Target: rubrerythrin from Syntrophomonadaceae, possibly a single domain of the protein.

Target sequence: MSSYEVSPQLISKIERIIDHDFEAMSLLAEVSEDIRDPTVRALITDIIGDEYGHVRFFTLLLASVTTIPVKTKMNEEYSVNLEEDNI

Starting minibinder: SVSEELVRKFEEAYLRIFGRPLTEKYKKILRKLARVDLEAFREFVDFLVSDAEDVARKLRKMIEEGGLEKVFKIIEEAFKKGDKELLKELLQ

The predicted pose of the binder on its target:
Amino acid sequence: MSSYEVSPQLISKIERIIDHDFEAMSLLAEVSEDIRDPTVRALITDIIGDEYGHVRFFTLLLASVTTIPVKTKMNEEYSVNLEEDNI
Amino acid sequence: SVSEELVRKFEEAYLRIFGRPLTEKYKKILRKLARVDLEAFREFVDFLVSDAEDVARKLRKMIEEGGLEKVFKIIEEAFKKGDKELLKELLQ
């Protein structure tokens, strides 16, 4: 018996959360452009920072529950190094 | 030019993670975020590009050991009360 399965409905909901977070960040940025008080703009920037955390986490959660591989920017360099004749 | 470089980096990471390209709508959002606070945006992009594999591997292991219910408990605690209602909807 498999210890774990992920439904397409759950995947879709996680993707919707990420979309919702992007929309929220877009509106916050627009509000920031319309407000001239530097204290209020700084507060909006802090709120955007919280949204960054949400997008990061749900993006990684989605990657962890799907078959789509997550690669670093150095992945090709590791492949080349593995083919090297001496280490 | 720095902001466009960061948007390209995000686009590349997004394609790897989701298997589809960013929409123009999302690229416009990313450019707005870069204008608000470029350094915060850089940290956001750099995390996705640099650390994603390690964190995704840890999350996958947690799912295999304790199932999605354990992972959603962690999500609930990370959001405290702010997104609790959204998480309840996901669990239905």

All structures and binding effects here come from computation rather than measurement.

## Round 1

Flagging Leu33Val: predicted binding is probably indistinguishable from that of the starting design, which remains the current lead. Leucine in the binder's second helix rests against target Met25, Ile48 and Tyr52. The shorter valine loses Ile48 as the binder shifts but keeps the other two, which appears to suffice.

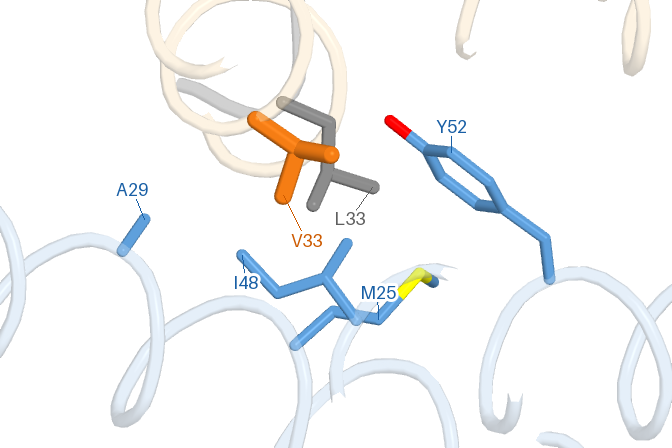
Leu33Val beside target Met25, Ala29, Ile48 and Tyr52, with the old side chain gray, the new one orange and target residues blue. The close-ups each come from a single predicted structure, whose polar contacts are dashed; the text goes by what most predictions agree on, which may be fewer bonds.

## Round 2

With Ala40Leu in place, predicted binding is stronger, and this becomes the current lead. Alanine in the third helix only grazes target Tyr52. Leucine reaches far enough to pack against it, plausibly burying more of the aromatic ring.

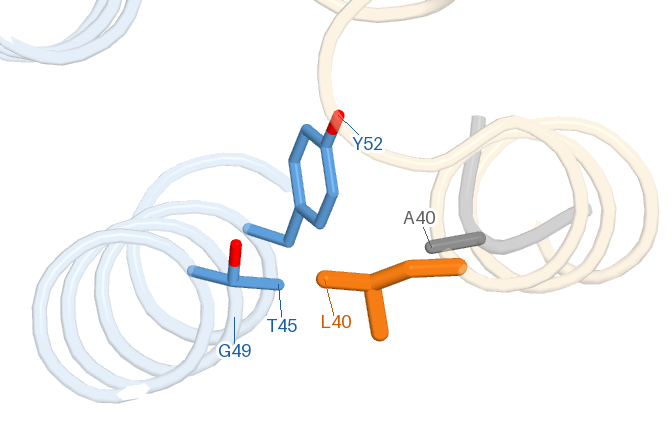
Ala40Leu with target Thr45, Gly49 and Tyr52.

## Round 3

The variant carries Phe10Tyr, Leu15Ala, Lys25Asn and Ile29Met; computed affinity decreases relative to the current lead. The binder shifts, its Tyr10 hardly reaches target Phe22, and its neutral Asn25 gives up a salt bridge to target Glu23. Either loss could contribute. Binder Met29 keeps isoleucine's contacts and adds target Glu23, while position 15 stays off the interface.

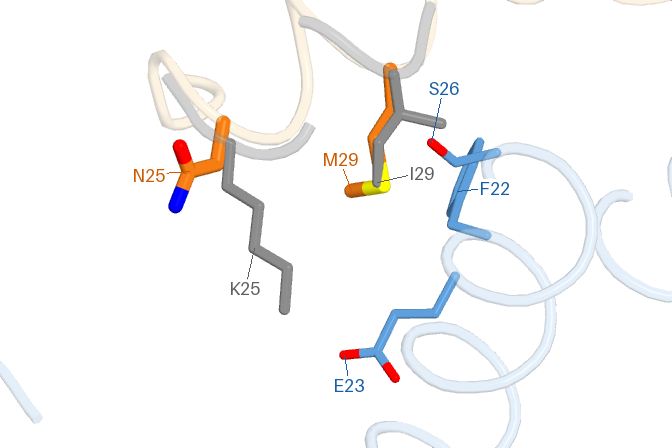
Ile29Met and Lys25Asn with target Phe22, Glu23 and Ser26.

## Round 4

Flagging Phe44Tyr: predicted binding is far looser than the current lead's. Phenylalanine in the third helix nestles among target Tyr52, Val55 and Arg56, whereas tyrosine yields no reliable bound arrangement. The added hydroxyl may be hard to accommodate in this close-packed spot.

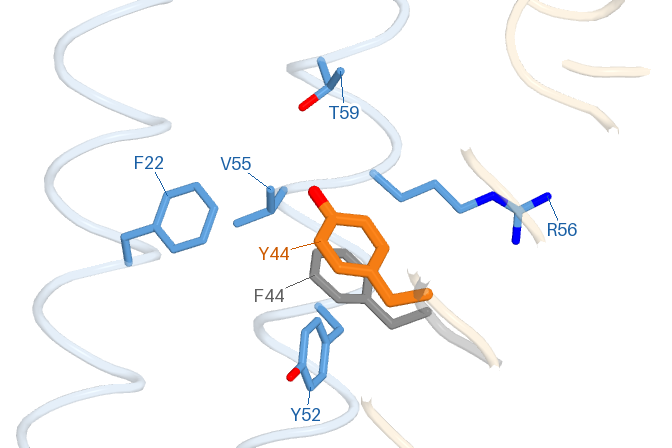
Phe44Tyr with target Phe22, Tyr52, Val55, Arg56 and Thr59.

## Round 5

With Lys25Asn, Phe44Tyr, Leu68Tyr and Ile75Leu in place, modelled binding is weaker than for the current lead. Here binder Tyr44 does settle, hydrogen bonding to target Thr59, and the mutations at 68 and 75 add contacts. However, the binder moves, its Leu33 leaves target Ile48 and Tyr52, and its salt bridge to target Glu23 disappears. Fitting the hydroxyl may cost packing elsewhere, though the effects cannot be separated.

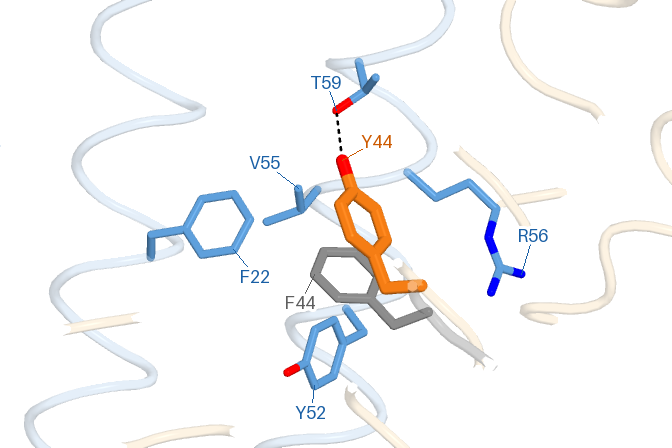
Phe44Tyr with target Phe22, Tyr52, Val55, Arg56 and Thr59, the old binder overlaid on the new pose.

## Round 6

The variant carries Asp37Glu, Leu40Tyr, Ala56Arg and Leu87Tyr; predicted affinity drops sharply, with no dependable complex. In the current lead, binder Asp37 and Leu40 lie against target Thr45 and Tyr52 respectively, binder Ala56 grazes target Leu60 and Ser64, and position 87 makes no lasting contact. Every replacement is larger, so crowding is possible.

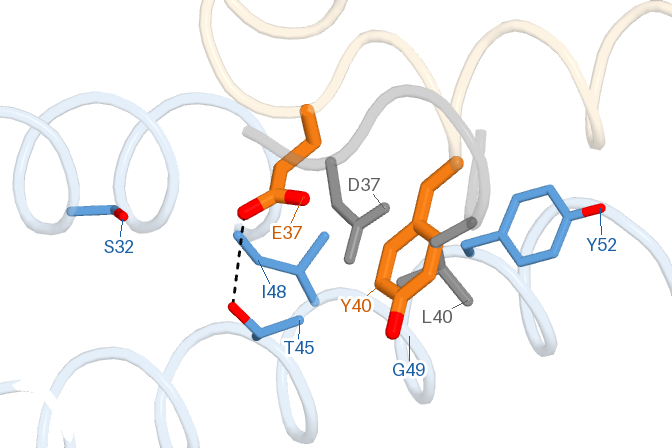
Leu40Tyr and Asp37Glu with target Ser32, Thr45, Ile48, Gly49 and Tyr52.

## Round 7

Flagging Leu30Phe: binding is expected to be looser than the current lead's. Both side chains pack against target Phe22 from the second helix. The ring may fit less comfortably, but the contacts do not explain the decline.

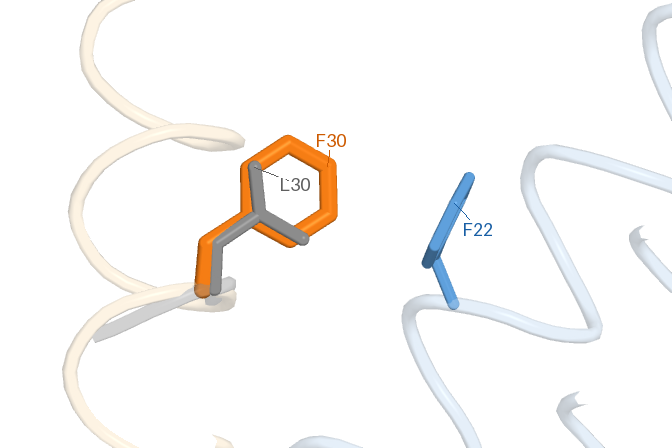
Leu30Phe beside target Phe22.

## Round 8

With Leu33Ile, Arg60Asn, Val71Phe and Leu87Ala in place, predicted binding is much weaker, and docking is uncertain. Binder Arg60 had touched target Thr67 and hydrogen bonded to the backbone of target Ile68, a reach that asparagine probably lacks. Isoleucine reshapes the side chain facing target Tyr52, while positions 71 and 87, off the interface, could affect the fold.

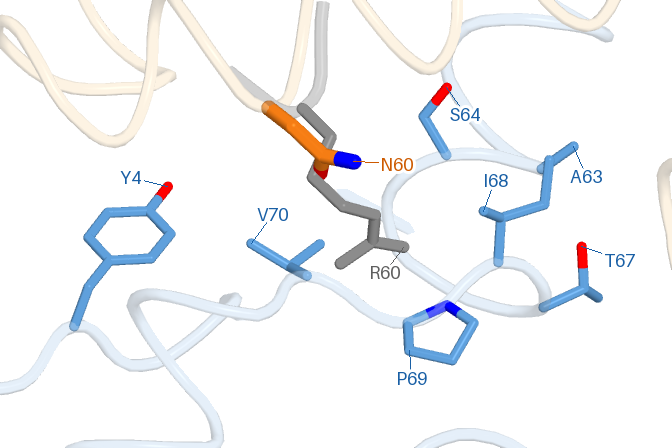
Arg60Asn near target Ala63, Ser64, Thr67 and Ile68.

## Round 9

The variant carries Arg16Lys, Ile29Gln, Leu33Phe and Asp37Leu; computed affinity falls steeply, with no trustworthy pose. Glutamine puts a polar group where isoleucine covered target Phe22, and phenylalanine may overfill the space between target Met25, Ile48 and Tyr52. The other mutations alter a contact with target Thr45 and a faint one with target Ile68. None is tested separately.

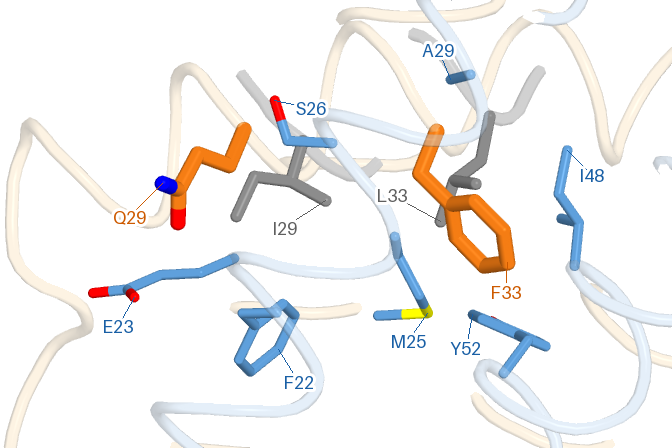
Leu33Phe and Ile29Gln with target Phe22, Met25, Ser26, Ile48 and Tyr52.

## Round 10

Flagging Tyr26Phe, Leu33Thr, Leu59Phe and Leu90Lys: predicted binding is far looser, and no convincing complex forms. Binder position 26 loses the hydroxyl that can hydrogen bond to target Asp19, and position 33 gains one in hydrophobic surroundings. Either could hurt, as could added bulk from binder Phe59 near target Leu60. Position 90 had no stable target contact.

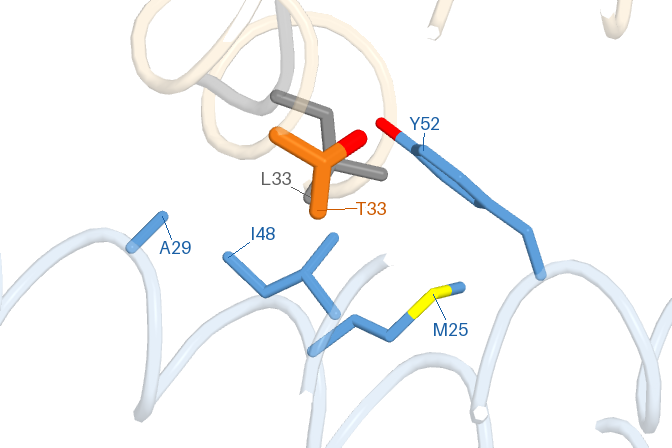
Leu33Thr with target Met25, Ala29, Ile48 and Tyr52, the variant overlaid on the earlier pose.

## Round 11

With Ile17Leu in place, modelled binding is stronger, giving a new current lead. Isoleucine in the first helix only brushes target Ala63 and Ile68. Leucine comes with a backbone hydrogen bond to target Thr67, and binder Lys25 gains a salt bridge to target Asp19. Moving the side chain's branch outward may help the helix settle.

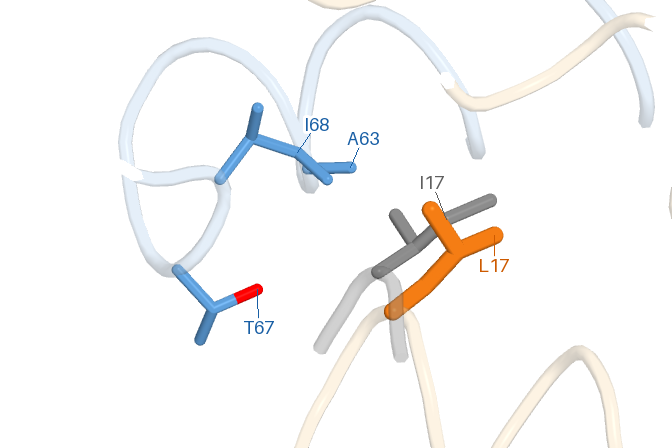
Ile17Leu with target Ala63, Thr67 and Ile68.

## Round 12

The variant carries Phe18Leu, Leu33Val, Glu64Lys and Lys84Val; predicted affinity increases, and all four enter the current lead. Binder Leu18 keeps phenylalanine's contacts with target Thr59, Leu62 and Ala63. As the pose shifts, binder Val33 retains leucine's partners and adds target Ala29, while positions 64 and 84 largely withdraw from the target. Smaller side chains may allow closer seating, although Leu33Val alone made little difference earlier.

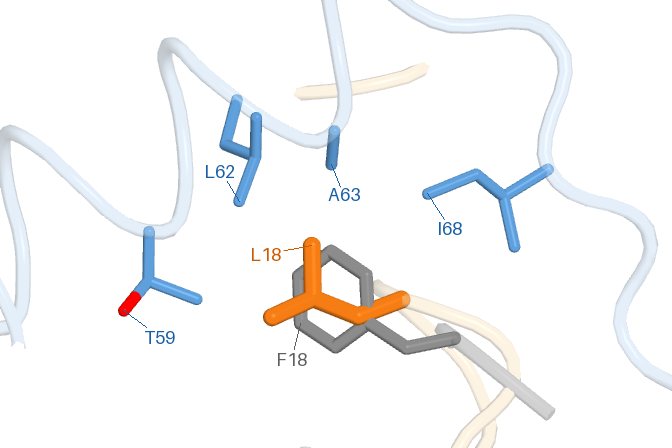
Phe18Leu with target Thr59, Leu62, Ala63 and Ile68, the old binder overlaid on the new pose.

## Round 13

Flagging Glu24Ile, Ala52Tyr, Arg60Leu and Glu65Trp: binding is expected to be looser than the current lead's. The binder shifts, and its Leu60 loses arginine's contact with target Ser64 and hydrogen bond to the backbone of target Ala63, a plausible cause. The other new side chains gain little or no target contact.

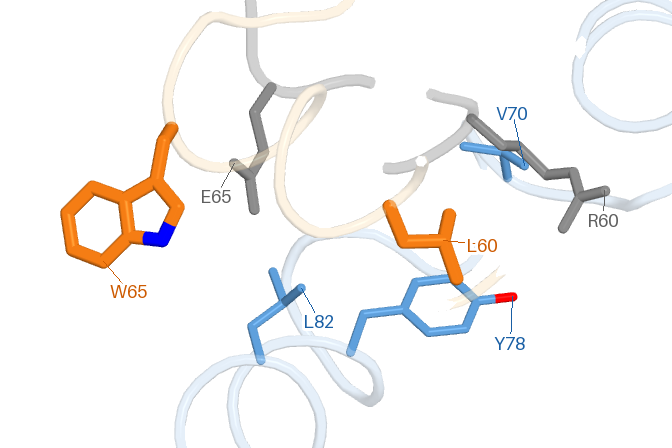
Arg60Leu and Glu65Trp with target Val70, Tyr78 and Leu82, the old binder overlaid on the new pose.

## Round 14

With Tyr26Trp in place, predicted binding is about the same, so the current lead stands. Tryptophan preserves the hydrogen bond to target Asp19 and the packing against target Phe22, and adds target Ile18. Either aromatic donor seems to serve.

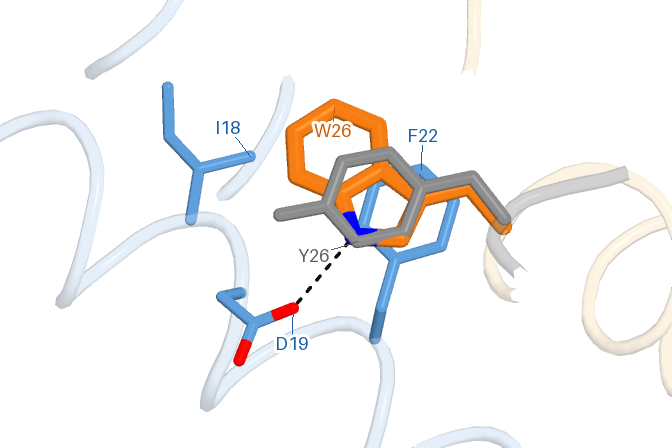
Tyr26Trp with target Ile18, Asp19 and Phe22, the old binder overlaid on the new pose.

## Round 15

The variant carries Leu18Gln, Gly19Ser, Val33Phe and Phe79Glu; computed affinity decreases greatly, leaving no credible pose. Glutamine brings polarity to the patch around target Leu62, glutamate puts charge near target Phe57, and serine may restrict a binder loop. Phenylalanine at binder position 33 again accompanies a large loss, consistent with crowding but not isolating it.

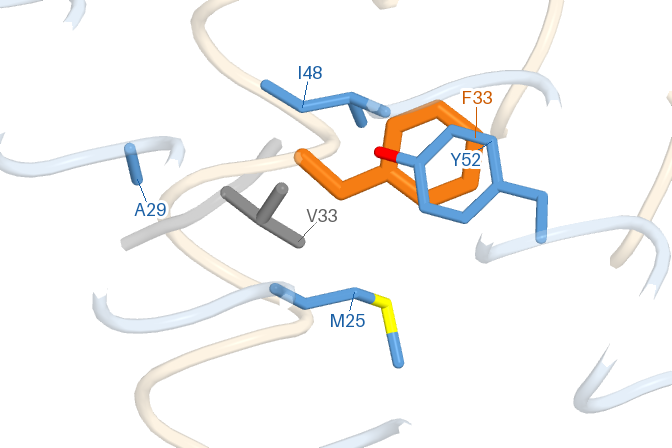
Val33Phe with target Met25, Ala29, Ile48 and Tyr52, the variant overlaid on the earlier pose.

## Round 16

Flagging Lys9Arg, Leu48Phe, Glu53Tyr and Val55Ile: predicted binding is tighter, and all four are kept. Binder Leu48 had no lasting target contact, whereas phenylalanine reaches target Val55, Arg56 and Thr59. That added packing is a plausible contributor, though untested alone. Binder Ile55 keeps valine's contact with target Leu60, and positions 9 and 53 stay off the interface.

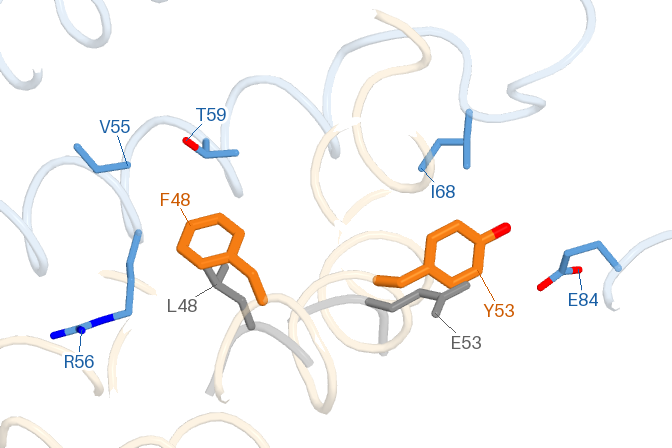
Leu48Phe and Glu53Tyr with target Val55, Arg56, Thr59, Ile68 and Glu84.

## The resulting design

The best design combines the mutations from rounds 2, 11, 12 and 16. It is predicted to bind far better than the start, with a confidently modelled interface.

Final sequence: SVSEELVRRFEEAYLRLLGRPLTEKYKKILRKVARVDLELFREFVDFFVSDAYDIARKLRKMIKEGGLEKVFKIIEEAFKKGDVELLKELLQ

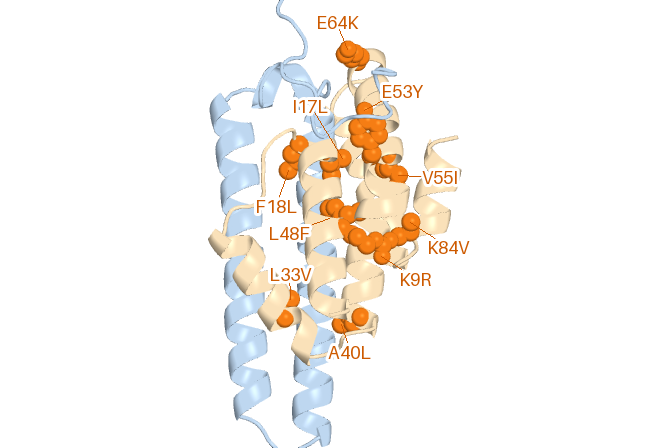
The final complex, with the target pale blue, the binder pale orange and mutated side chains as orange spheres.

## What the target favors

The predictions favor close hydrophobic packing along the target's helices. Binder Phe10, Ile29 and Leu30 cover target Phe22. Binder Val33, Leu40 and Phe41 meet target Tyr52, while binder Phe44 and Phe48 cover target Val55 and Arg56. Leucines at binder positions 17 and 18 suit the patch around target Ala63.

Around this core, the favored designs keep an aromatic hydrogen bond donor at position 26 for target Asp19, and a long arginine at 60 near target Ser64. Binder Arg20, Lys25, Lys32 and Arg35 pair with target Glu15, Glu23, Glu30 and Glu33 respectively.

The clearest things to avoid are tyrosine at binder position 44 and phenylalanine at 30, each unfavorable on its own. With less certainty, since these changes came in groups, the predictions also disfavor phenylalanine at 33, polar residues at 18, 29 and 33, and the loss of Lys25 or Arg60.